Side chain changes in a nanobody designed against very short patch repair endonuclease

The target was a bacterial very short patch repair endonuclease, with this sequence: MSRIRSHGNKETEMRLIALFRNAGISGWRRHQALIGKPDFTFRLAHIVVFVDGCFWHACPRCFKPPKTNRTYWRAKIARNIQRDRKVTQALRKAGWRVVRIWSHQLAKPAAVVARLRKAMQS

The starting nanobody, numbered sequentially along its chain, was: QVQLVESGGGLVQTGGSLRLSCAASGRDVSISVYGWFRQAPGKEREFVSSIDWDFDETFYANSVKGRFTISRDNAKNTVYLQMNSLKAEDTAVYYCAAGDENIRYGMYPEAYEYWGQGTQVTVSS

Predicted complex (target, then binder):
């Protein structure tokens, strides 16, 4: 069972939907039954999108070294990393392009659109 | 397939500066995050800095904030680490790494698919 959030939060998903509308980006569907449960899927472009909340341990402003249980936390993080990499690799082998957007990156909507359109063109 | 080659390491006095370069070659369209890690003798490889290429978004370990700057040059397909105000504790082998856009794990070596051979930085007093 995944302890890392499998979806972005609802607020960040709604912000990305508004971004899609404002940029004229269509052809997406939410929460399709695919490997890794992506937040958005573009079936014709063969793109999946994950919208990830800012992970506190990885965020530069909130980054702090674990003080206790370092071995346990490193093992947990390593397992989560391995799982996420396997999901991404499985999606790519099935012909999908994988795009990941952090919630804080929504503050740069032009860059979000550019990353998505780059994936659509390739 | 991406290959990474670091350069710019060397011997420098405390308070000095070095600029490391990481030239990337080959193609993998999924690669969008580059990171610098370092490893001192007897220690685990630790995160130094990373950049999300598409967003020009940078992250730094607390121990190097304000002293180190990561940057990129699209034309040369090269990532740089400008290291200023160097201290003895910055002595380490510095590694360039590259991975996909999963930046939340970007401070952990396990998140990166491609690695350079490393370049030695030695800071003496």

All structures and binding effects described here were predicted by computation, not measured in a laboratory.

The first trial made three changes in the binder's CDR3: E to K at position 101, R to L at 104 and Y to W at 105. Modeling suggested that the binder retained its affinity. L104 gave up a salt bridge with the target's D84 but escaped the like charge of target R100, while K101 came near another positive charge, target K118. W105 lay against target W102 instead of I77 and I81. Gains and losses may have cancelled, and the starting design remained the incumbent, the best so far.

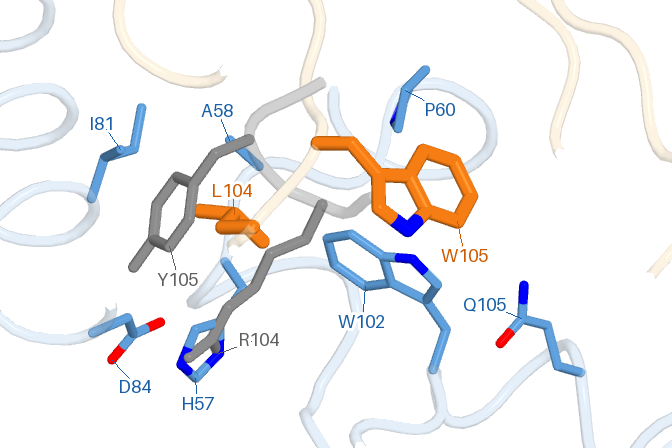
Y to W at 105 and R to L at 104 near target H57, I81, D84 and W102, with old side chains in gray, new ones in orange and target residues in blue. These views use one predicted model apiece and draw its polar contacts as dashes; only those that persist from model to model count as bonds in the text.

The second trial changed only Y to F at position 105. This was likely neutral for binding, and it was not kept. The tyrosine had rested on the target's I77 and I81, whereas the phenylalanine merely grazed target P60. The tyrosine had made no hydrogen bond to the target in this design, which may explain why its hydroxyl was dispensable.

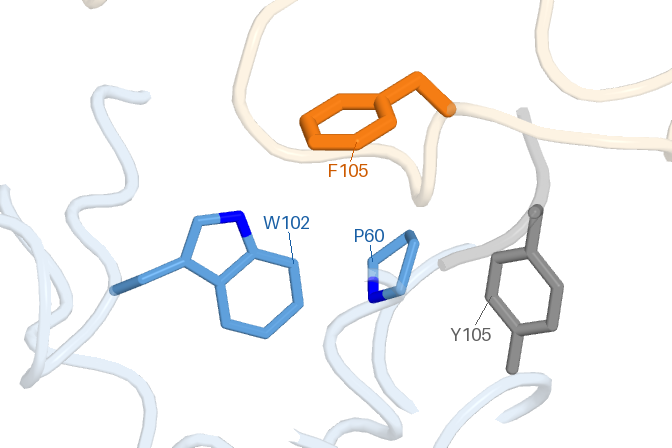
Y to F at 105 with target P60 and W102, the old binder overlaid on the new pose.

Next came M to R at position 107, also in CDR3. The predicted effect on binding was null. Methionine had packed against the target's F63, and arginine only brushed target P60. That hydrophobic contact apparently mattered little, and the incumbent stood.

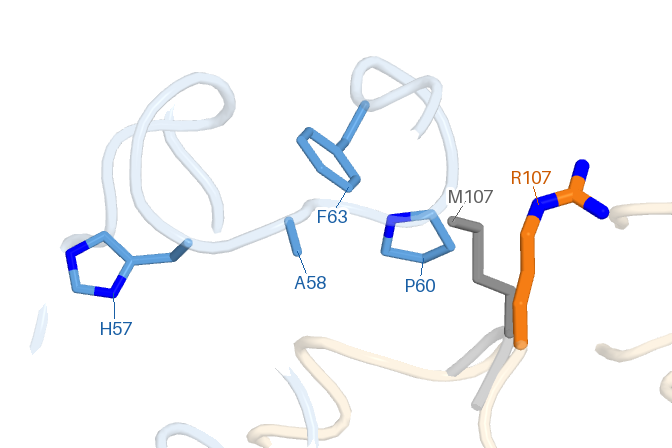
M to R at 107 beside target H57, A58, P60 and F63.

The fourth trial moved to CDR2, with F to M at position 55. Here the binder's computed affinity was preserved. Methionine kept the ring's contacts with target Q105, A111, V112 and R115, though it lost both the packing and the backbone hydrogen bond with K108. A flexible hydrophobic side chain seemed an adequate substitute, but without a gain it was set aside.

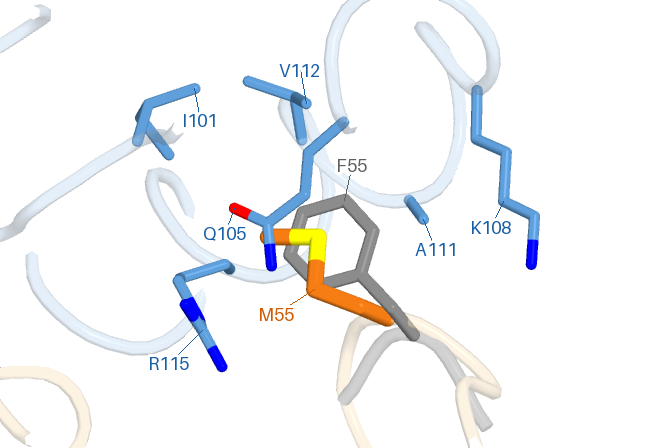
F to M at 55 among target Q105, K108, A111, V112 and R115.

The fifth trial changed I to L at position 103 in CDR3. Under this change, the interface was predicted to become stronger. Both residues scarcely reached the target's W102, so their own contacts did not explain it. The binder's neighboring N102 and R104, however, gained hydrogen bonds to the backbone of target V98 and R100, respectively. Moving the side chain's branch away from the backbone may have let the loop settle against that strand. The design with L103 became the incumbent.

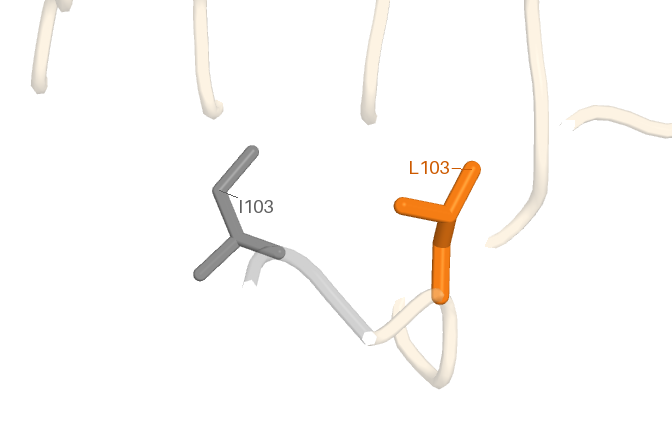
I to L at 103, the old binder overlaid on the new pose, with no target residue near enough to draw.

The sixth trial combined E to R at position 101, G to P at 106 and M to R at 107. What they did to predicted binding was strengthen it. The glutamate had only leaned on target R115, while R101 also reached target A119 and formed hydrogen bonds involving target R115 and the backbone of V98. P106 packed against target P60 and may have stiffened a loop that glycine left flexible. R107 traded packing on target P60 and F63 for a hydrogen bond to the P60 backbone. No single change could be credited, and all three were carried forward.

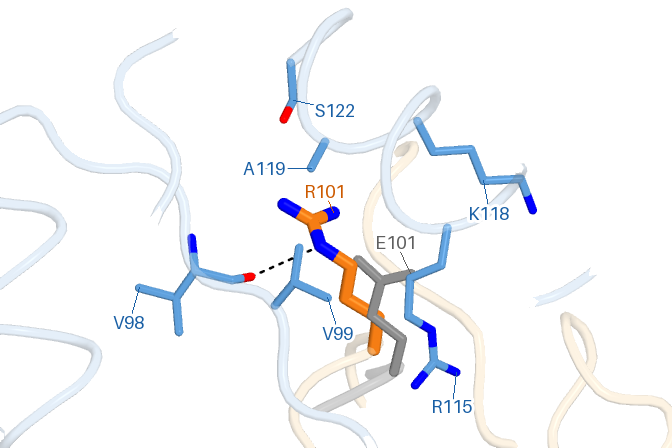
E to R at 101 with target V98, V99, R115, K118, A119 and S122.

Back in CDR2, the seventh trial changed E to S at position 57. Modeling suggested that the binder lost a great deal of affinity. The glutamate had hydrogen bonded to the target's H104 and Q105, and the serine did little more than skim target K108. Serine is polar too, but it was probably too short to reach those partners. E57 stayed.

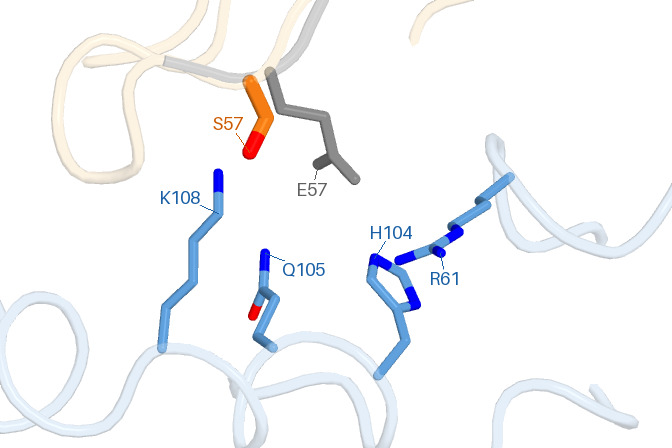
E to S at 57 near target R61, H104, Q105 and K108.

The eighth trial changed R to K at position 101, N to D at 102 and R to F at 107. Relative to the incumbent, the set was likely very detrimental to binding, and it was dropped. K101 kept only the packing against target R115, without the arginine's hydrogen bonds. D102 exchanged hydrogen bonds to the target's backbone for a salt bridge with target R92. F107 touched target P60 but had no side chain donor for its backbone. The lost hydrogen bonds offered a plausible cause, though this trial could not apportion it.

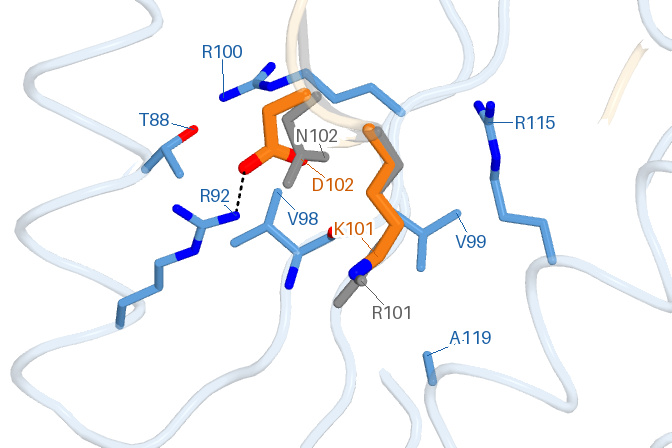
R to K at 101 and N to D at 102 with target T88, R92, V98, R100, R115 and A119.

In the ninth trial, R went to Y at position 104, P to L at 106 and Y to S at 108. The computed effect on binding was unfavorable. R104 had formed salt bridges with the target's D52 and D84, P106 had rested on target P60, and Y108 had covered target R74, I77 and I81. None of the replacements held a steady contact, and the binder shifted its pose. Removing several anchors together probably unseated the loop, and the incumbent was retained.

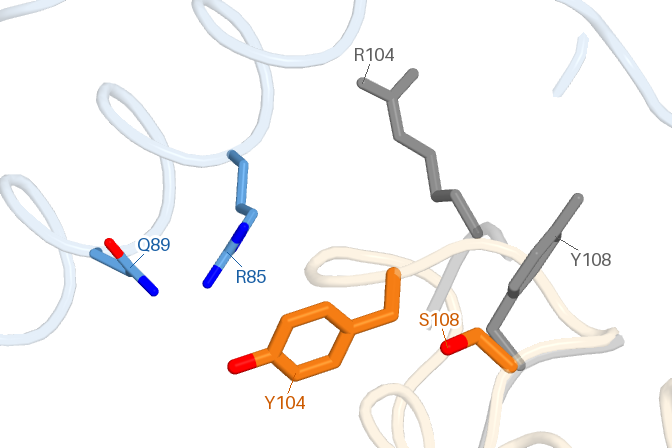
R to Y at 104 and Y to S at 108 with target R85 and Q89, the old binder overlaid on the new pose.

The tenth trial changed Y to M at position 105. With this change, predicted affinity fell sharply, so the tyrosine stayed. By now Y105 packed against target I77, N80, I81 and W102, and it hydrogen bonded to target N80 and the backbone of H57. Methionine kept only the two isoleucines, suggesting that hydrophobic contact alone no longer satisfied this site.

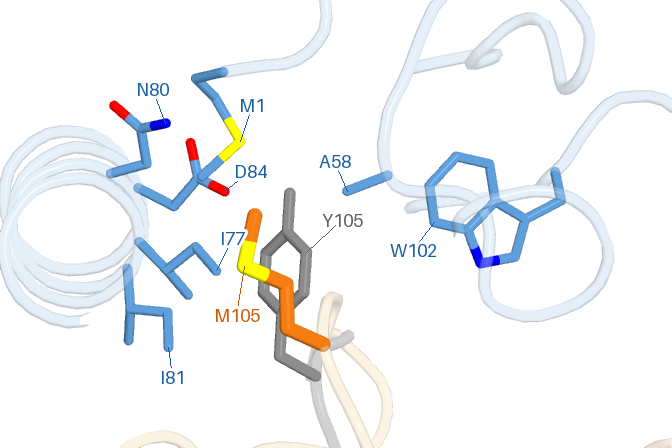
Y to M at 105 among target I77, N80, I81 and W102.

The eleventh trial took N to D at position 102 by itself. Under this change, the modeled interface grew stronger. The asparagine had hydrogen bonded to the backbone of target V98 and R100. The aspartate still packed on both and kept a hydrogen bond with R100, while adding one to target T88 and a salt bridge with R92. A negative charge evidently suited this basic patch, so the loss in the eighth trial probably came from K101, F107 or both. The design with D102 became the incumbent.

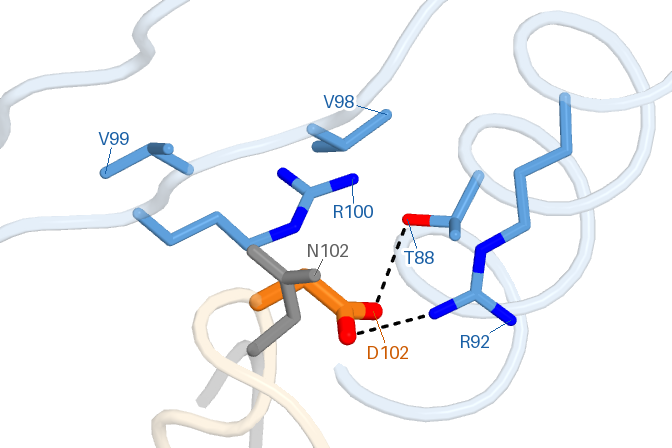
N to D at 102 with target T88, R92, V98 and R100.

The twelfth trial returned to Y to F at position 105. What it did to predicted binding this time was weaken it greatly, and it was discarded. The ring still lay against target I77, N80 and I81, but the hydrogen bonds to target N80 and the H57 backbone were gone. The hydroxyl that had been dispensable in the starting design now had partners, which probably accounted for the different outcome.

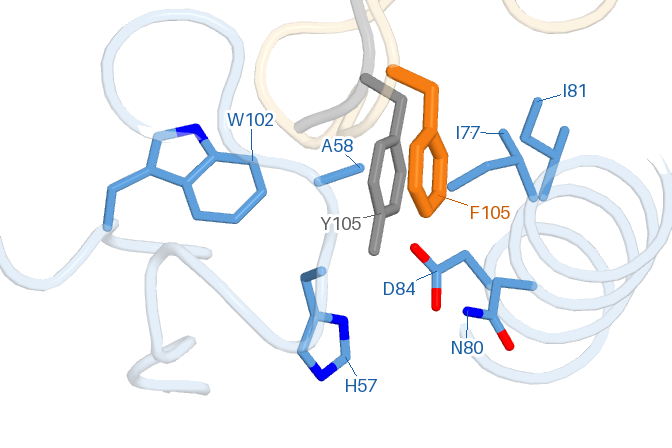
Y to F at 105 among target H57, A58, I77, N80 and I81.

The thirteenth trial changed S to H at position 30 in CDR1. Modeling suggested that the binder lost much of its affinity. The serine had been only lightly in touch with target K118 and S122, while the histidine packed and hydrogen bonded with target R92. Meanwhile the binder's R101 lost target A119 and S122 and came near the like charge of K118. The new contact may have come at the expense of CDR3's fit, and S30 was kept.

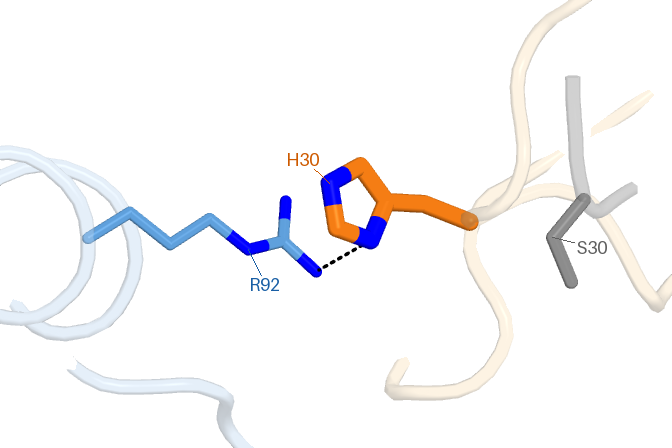
S to H at 30 with target R92, the old binder overlaid on the new pose.

The fourteenth trial changed V to P at position 29, D back to N at 102 and Y to F at 105. Together they were likely highly detrimental to binding, and none was adopted. Neither residue at CDR1 position 29 made steady contact with the target. N102 gave up target T88 and R92, and F105 again lacked the tyrosine's hydrogen bonds. Both losses agreed with earlier trials, leaving the proline's own effect unknown.

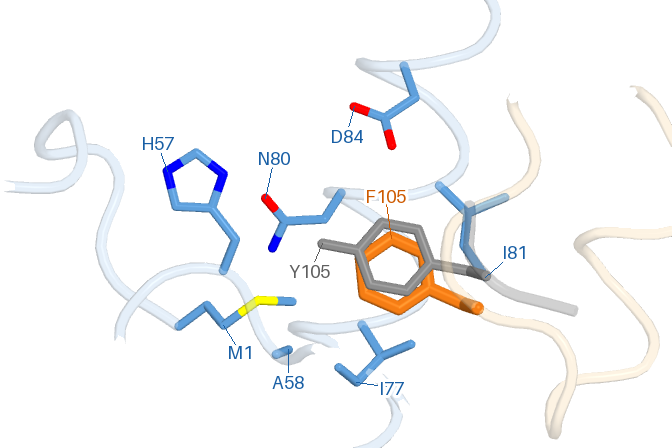
Y to F at 105 near target H57, I77, N80, I81 and D84.

The fifteenth trial reversed a charge, with R to E at position 104. The predicted effect on binding was strongly unfavorable. Arginine had bridged to the target's D52 and D84, despite lying near target R100. Glutamate found a hydrogen bond to target H57 but lost both bridges and faced the like charge of D84, so R104 stayed. Leucine had been tolerated here in the first trial, but with other changes and before the second bridge had formed.

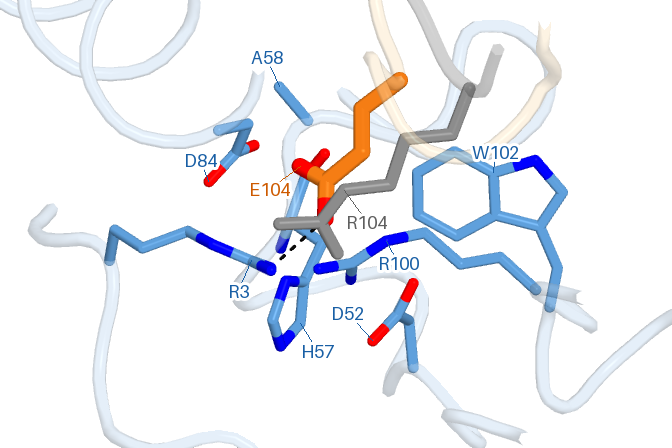
R to E at 104 with target D52, H57, D84, R100 and W102.

The sixteenth trial changed Y to L at position 108. With leucine there, computed affinity dropped steeply, and the incumbent held. The tyrosine had spanned target R74, I77 and I81 along a helix, while leucine reached only I77. The broad ring was probably needed to cover that surface.

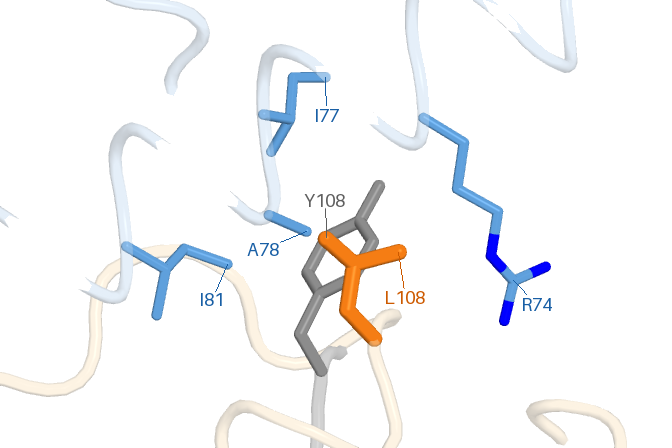
Y to L at 108 against target R74, I77, A78 and I81.

The best design overall came from the eleventh trial and carried R101, D102, L103, P106 and R107. It was predicted to bind far better than the start, with a confidently modeled interface. Its sequence was: QVQLVESGGGLVQTGGSLRLSCAASGRDVSISVYGWFRQAPGKEREFVSSIDWDFDETFYANSVKGRFTISRDNAKNTVYLQMNSLKAEDTAVYYCAAGDRDLRYPRYPEAYEYWGQGTQVTVSS

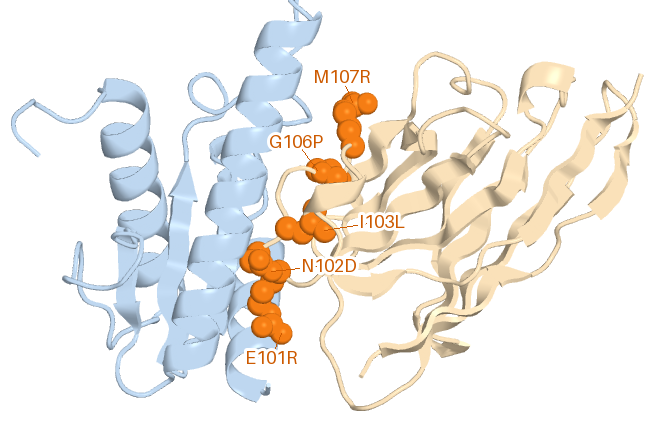
The final complex, with the target in pale blue, the binder in pale orange and the side chains that differ from the start as orange spheres.

So what did this target want? The predictions favored a CDR3 that matched its charges locally, with aspartate at binder position 102 for target T88 and R92, and arginine at 104 for target D52 and D84. They favored tyrosines at binder positions 105 and 108 over target I77 and I81, the first with its hydroxyl engaged. Leucine at binder position 103 seemed to help indirectly, and the binder's R101, P106 and R107 were supported as a group. In CDR2, the models favored a glutamate at 57 that reached target H104 and Q105, and accepted either phenylalanine or methionine at 55.

The predictions argued against serine at binder position 57, histidine at 30, a negative charge at 104, leucine at 108, and removing the hydroxyl at 105 once it had found partners.